A minibinder against a RimI-like acetylase

The starting design was a 79-residue minibinder that lay along a strand and a helix of its target, a ribosomal protein S18 acetylase RimI-like enzyme from Bacteroidota, or possibly one domain of it. All structures and outcomes here came from computation, and no affinity was measured.

Target sequence: MNPHLRTLTLTDAEAITNLSSQLGYQASVDQTKVWLQEILENKDHCTFGAVLGDKLMGWVHGFYTLHLESGAFVEIGGLVVDETCRRTGAGRKLVEQVLAWAKQKGVGKVRVRCNTKRTDSHTFYKAIGFEEVKEQKVFSILC

Starting binder: QVEYLDAAGLFGFDPNATEDYTRKFIRPVEVPAGGVGDPSELELIYLYVRNHYDAPDMDEEITAEIFDTEEEARAAARQ

Predicted complex (target, then binder):
């Protein structure tokens, strides 16, 4: 089983929406299409899809960002691979394509953040002798 | 059907290997150098990968710095 990669297009909006729902997002196909069009028109964003046959099985979204205190890097904003395609290397290929895109933009750093839902991880690390070093809080407000 | 992807695994970190309990490693990767996903035109790059996971309840932050040579990646890792 060998998925192939391509750039996303607006005709992918329904498949993207269905894949995103696997992470709990509730966007409509129409909302996804609006966001996708804006992303496709922005040279500081990239999107790639992993396709098996004619079916989109995964997607990645990366974007250039510049921070006054830490400089430029590419953020992987989203990465979804359908559960039936997990062991095919699709996610790895998608990330490798973002790495290539970052290099082409002259950016030598890529970052991803992911939710750690390891409910017993705190207890496990303390039981084997680790101590908590740092905790960060994130606040937000809608404007 | 919603699944959490292990981001460290996407960069080649294996939590079951004895060396994989470090928060940093260097990994060679072949990436497309031509068309999207084109397996006939690949470029070898070297990643210096760091997992900035400091506490169990925080999001993992993984960074990969991209270098053209292993020596450059190792120099970055020594800093």

The binder's third strand paired with the target's backbone, E60, I62, A64 and I66 hydrogen-bonding to target C114, V112, V110 and G108, respectively. Binder L10, F11, V29, V31 and L47 covered the target helix around V95 to A100, while binder E43 and D68 formed salt bridges with its K103. Each variant was built on, and compared with, the best design so far, the incumbent.

1. D57R/M58D/T63V ranked better and became the incumbent. The pose shifted. Binder position 57, in a loop, traded a faint contact with target H122 for one with N115. Position 58, on the third strand, moved from grazing target K134 and Q136 to grazing C114 through R118, where a lysine and an arginine might suit an acid. Binder V63 lay against target K109 and R111, as threonine had. Binder E3 and D6 also gained contacts with target V81 and G91, respectively, though no single substitution could be credited.

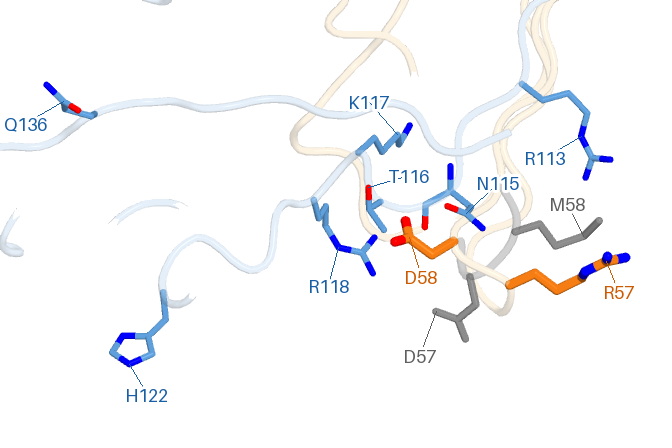
M58D and D57R near target N115, K117, R118 and H122, with old side chains gray, new ones orange and target residues blue. Throughout, dashed lines are the polar contacts of just the one model drawn; only those that persist from model to model count as bonds in the text.

2. G37I/E60L ranked far worse. The binder's loop residue G37 had hydrogen-bonded through its backbone to target Q97, and E60 had paired with target C114. The variant had no reliable pose, so its contacts were unknown. A branched isoleucine may have strained a loop shaped around glycine.

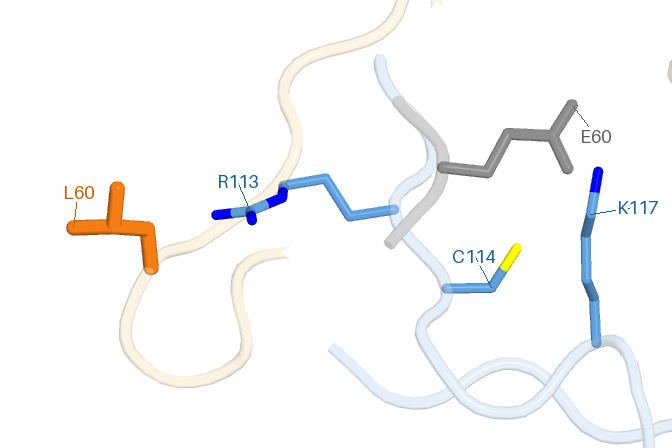
E60L laid onto the earlier pose, beside target R113, C114 and K117.

3. Q1G/E30D was favored by the calculation and took over as incumbent. The binder's N-terminal glutamine had rested on target L23, which glycine only brushed. Position 30, on the first strand, grazed target E96 with either acid. These small changes did not explain the gain.

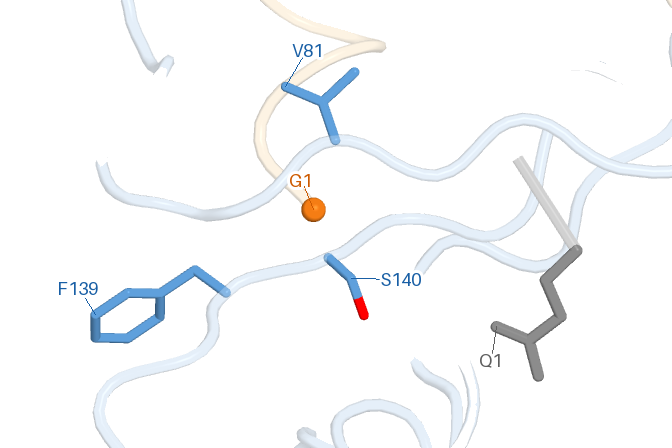
Q1G, with the old binder laid onto the new pose and target V81, F139 and S140 drawn.

4. E3D/D59K/I62S was strongly disfavored. In the binder's helix, E3 had lain against target L79, V80 and V81; aspartate instead made a backbone hydrogen bond with L79 and a salt bridge with R86. Binder position 59 stayed marginal. Binder S62 kept the backbone pairing with target V112 but lost isoleucine's packing on it. Reduced nonpolar contact was a plausible cost.

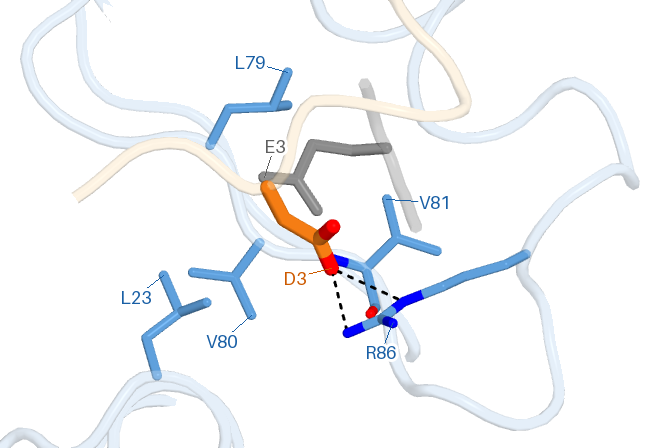
E3D, with the old binder laid onto the new pose, among target L79, V80, V81 and R86.

5. With V29I/E43P/I62Y, the design ranked far worse and could not be placed with confidence. Binder V29 had touched target E96, E43 had formed a salt bridge with target K103, and I62 had sat on target V112. Proline removed both a charge and a backbone hydrogen-bond donor from the second strand, and tyrosine may have been too bulky for position 62.

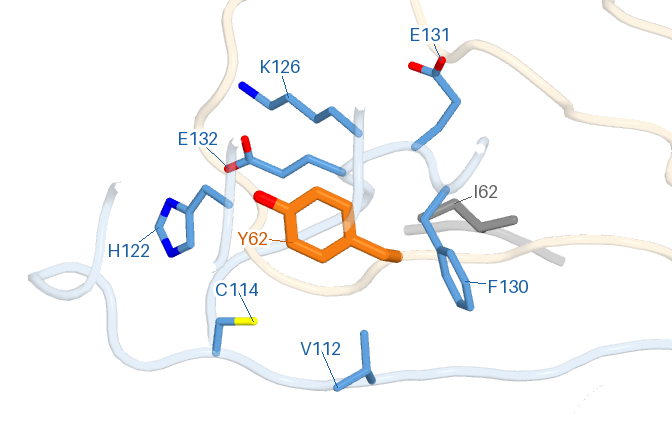
I62Y near target V112, C114, H122 and F130.

6. E3D/D59H also ranked far worse. In a shifted pose, binder D3 met target L23 and Y25 instead of L79 through V81. Binder H59 packed against target C114, which aspartate had only skimmed, and binder Y53 reached target H122 and Y125. Added contacts evidently did not ensure a better ranking.

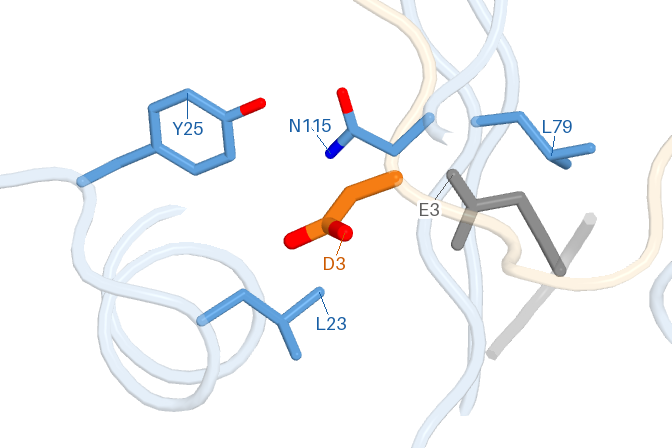
E3D, with the old binder laid onto the new pose, near target L23, Y25 and L79.

7. The calculation strongly disfavored G1T/Y53T. The binder's N-terminus exchanged a light touch on target L23 for light touches on Q22 and E83, while position 53, on the second strand, lost its faint contact with target K117. The pose moved, and binder E61 and I62 no longer packed on target R113 and V112. The damage may therefore have arisen along the paired strand, away from either substitution.

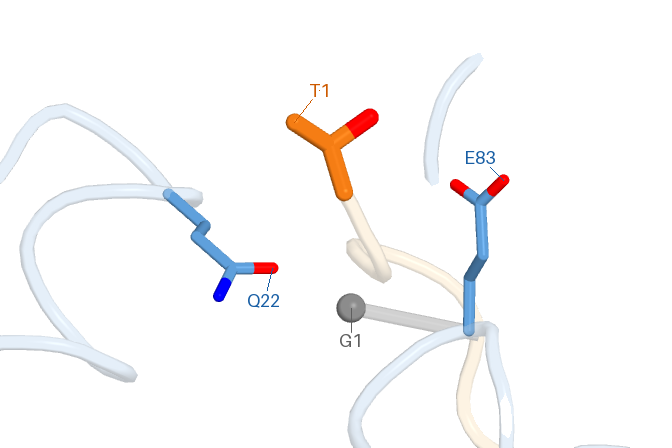
G1T, with the old binder laid onto the new pose, beside target Q22 and E83.

8. E3I/D58Q ranked far worse, with no dependable pose. In the incumbent, binder D58 packed on target K117 and hydrogen-bonded to that residue's backbone, while its own backbone bonded to target N115. Longer, neutral glutamine may have fitted this loop poorly, but the replacement of binder E3, which had lain on target L79 through V81, could equally have been responsible.

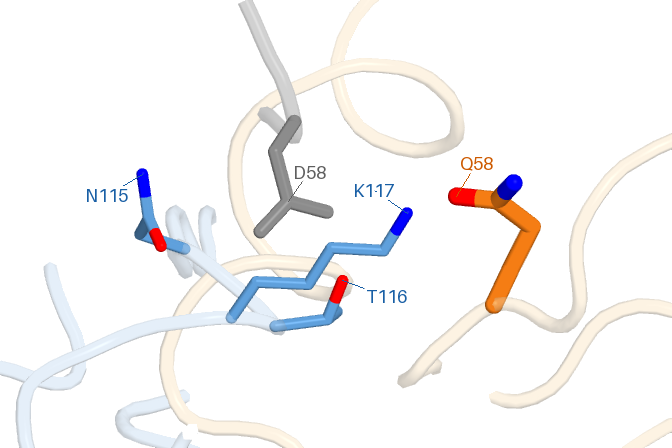
D58Q laid onto the earlier pose, beside target N115, T116 and K117.

9. E3D/S40E/E60L ranked worse. The pose shifted, and binder D3 left target L79 through V81 for a salt bridge with K117. Binder loop position 40 had no consistent contact before or after. Binder L60 kept the backbone bond to target C114 and packed on C114 and Y125. Leucine was thus compatible with strand pairing, and the displaced N-terminal end may have been the greater problem.

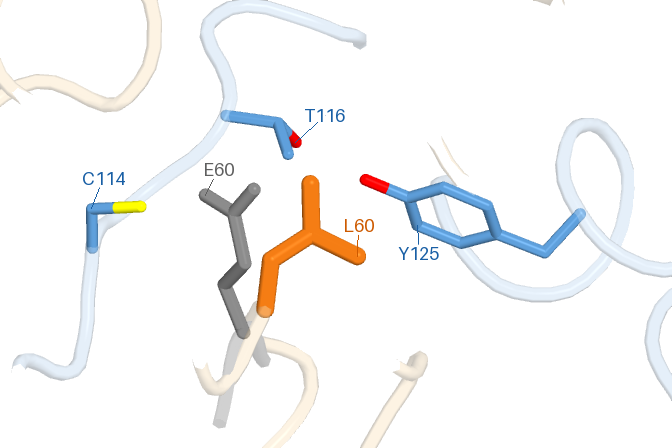
E60L, with the old binder laid onto the new pose, near target C114, T116 and Y125.

10. G1Y/D58L was heavily disfavored by the calculation, and no trustworthy pose emerged. Binder G1 had only brushed target L23, whereas D58 had engaged N115 and K117. A leucine side chain could not accept aspartate's hydrogen bond, though a large ring at the terminus might also have interfered.

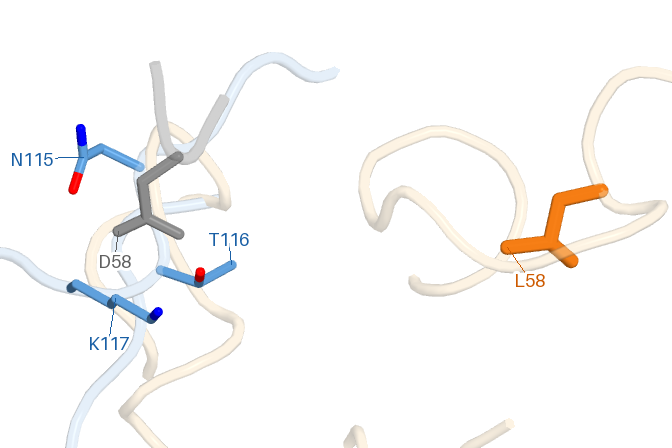
D58L laid onto the earlier pose, beside target N115, T116 and K117.

11. D30Q/E60R/E61M ranked far worse. Binder position 30 still grazed target E96, and R60 retained the pairing with target C114 while touching T116 in a shifted pose. Binder M61 packed on target R111 and R113 as glutamate had, but lost the salt bridge to R111. Removing two acids and adding an arginine probably suited this basic target strand poorly.

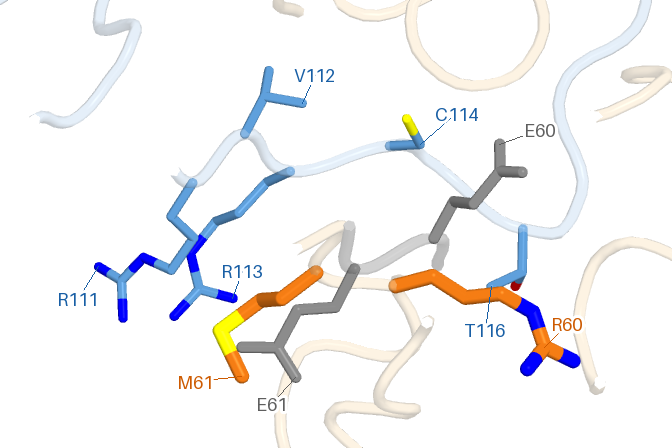
E60R and E61M along target R111, R113, C114 and T116.

12. For E3D/L10V, the ranking was again far worse. The pose shifted, leaving binder D3 only loosely against target L23, L79 and R86. Binder V10 kept leucine's contact with target V95 and added G91. Shortening two side chains may have changed how the binder's helix was seated.

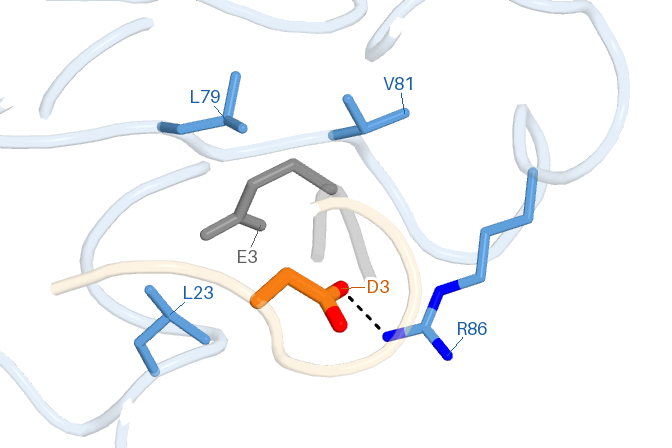
E3D, with the old binder laid onto the new pose, near target L23, L79, V81 and R86.

13. A7V/P32A was strongly disfavored and gave no credible pose. Binder A7 had lightly touched target R92 and V95, and P32 had rested on target Q97. Valine may have crowded the meeting of the two helices, or losing proline may have loosened the binder's first strand.

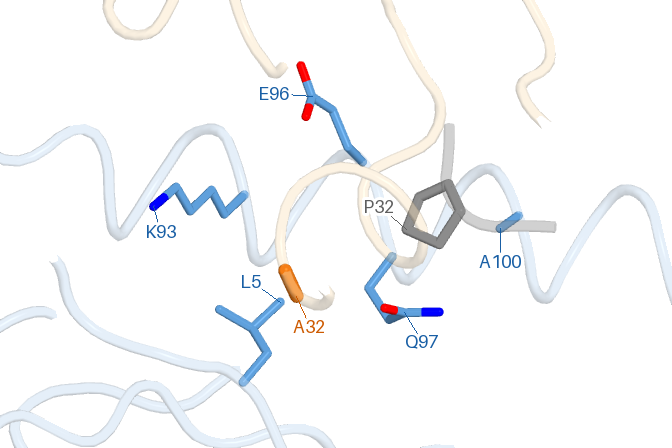
P32A laid onto the earlier pose, near target E96, Q97 and A100.

14. D30L/D58E ranked far worse. Binder L30 remained barely in reach of target E96. In a shifted pose, binder E58 hydrogen-bonded through its backbone to target T116, replacing aspartate's bonds to N115 and K117. Since the charge at 58 was preserved, side-chain length may have mattered, although the second substitution left this uncertain.

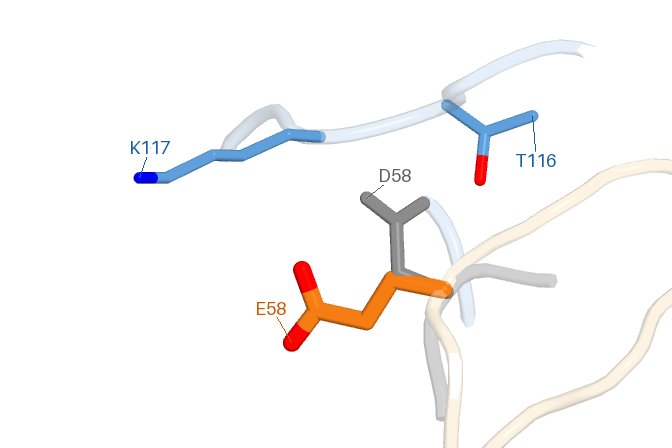
D58E, with the old binder laid onto the new pose, beside target T116 and K117.

15. The calculation ranked G1A/F13K/V29K far worse and settled on no convincing pose. Binder G1 had been peripheral and F13, in a loop, had lacked a stable target contact, while V29 had packed on target E96. Lysine might have seemed a match for that acid, but exchanging two hydrophobic residues for charges may have unsettled the binder's fold.

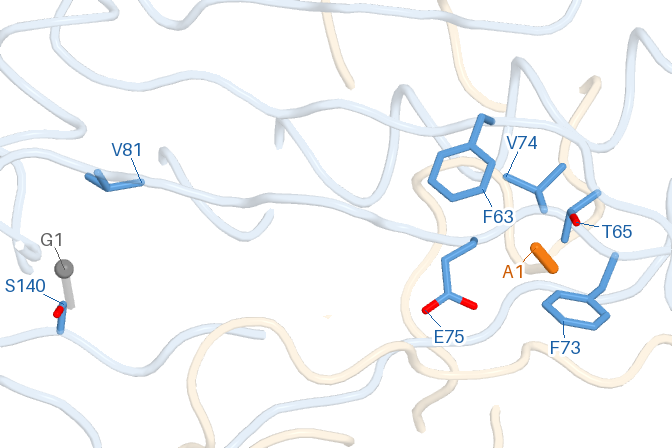
G1A laid onto the earlier pose, with target F73, V74, E75 and V81 among the residues drawn.

16. F13N/E61Q/I66L was strongly disfavored, with the pose unresolved. Beyond replacing binder F13, it neutralized E61, the salt-bridge partner of target R111, and reshaped I66, which had packed on target L99 and paired with G108. Leucine is less inclined than isoleucine to form strands, but any of the three substitutions could have contributed.

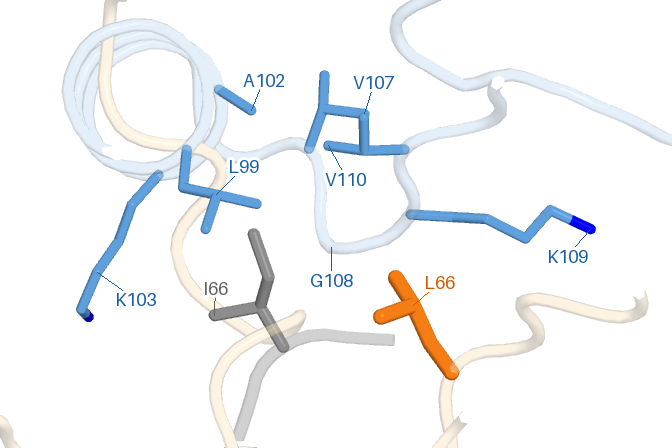
I66L laid onto the earlier pose, near target L99, K103, G108 and V110.

The best design was variant 3, carrying Q1G/E30D/D57R/M58D/T63V. It ranked far better than the start, and its predicted interface was confident.

Final binder: GVEYLDAAGLFGFDPNATEDYTRKFIRPVDVPAGGVGDPSELELIYLYVRNHYDAPRDDEEIVAEIFDTEEEARAAARQ

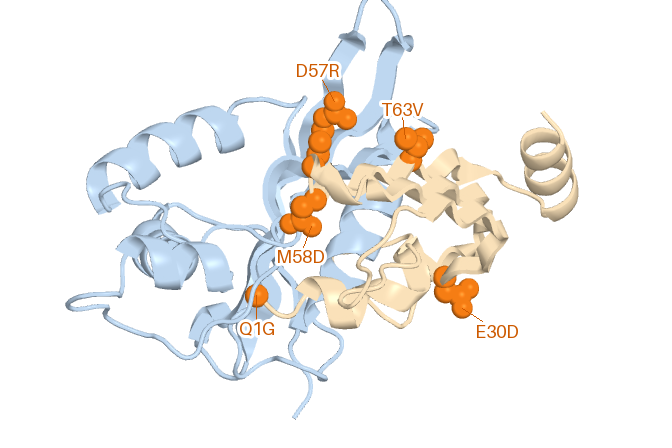
The final complex, with the target pale blue, the binder pale orange and side chains that differ from the start as orange spheres.

Because every variant combined substitutions, the preferences at individual positions remained inferences. The predictions favored a binder strand paired with target G108 through C114, with isoleucine at 62 on target V112, isoleucine at 66 on L99, glutamate at 61 facing R111 and a short aspartate at 58 beside N115 and K117. The favored designs also kept nonpolar binder residues at 10, 11, 29, 31 and 47 over the target helix, acids at 43 and 68 by its K103, and glutamate at 3 against target L79 through V81. The predictions argued against shortening binder E3, resizing I62, replacing D58, adding side-chain bulk at position 1 or removing the acid opposite target R111, even when new contacts appeared elsewhere.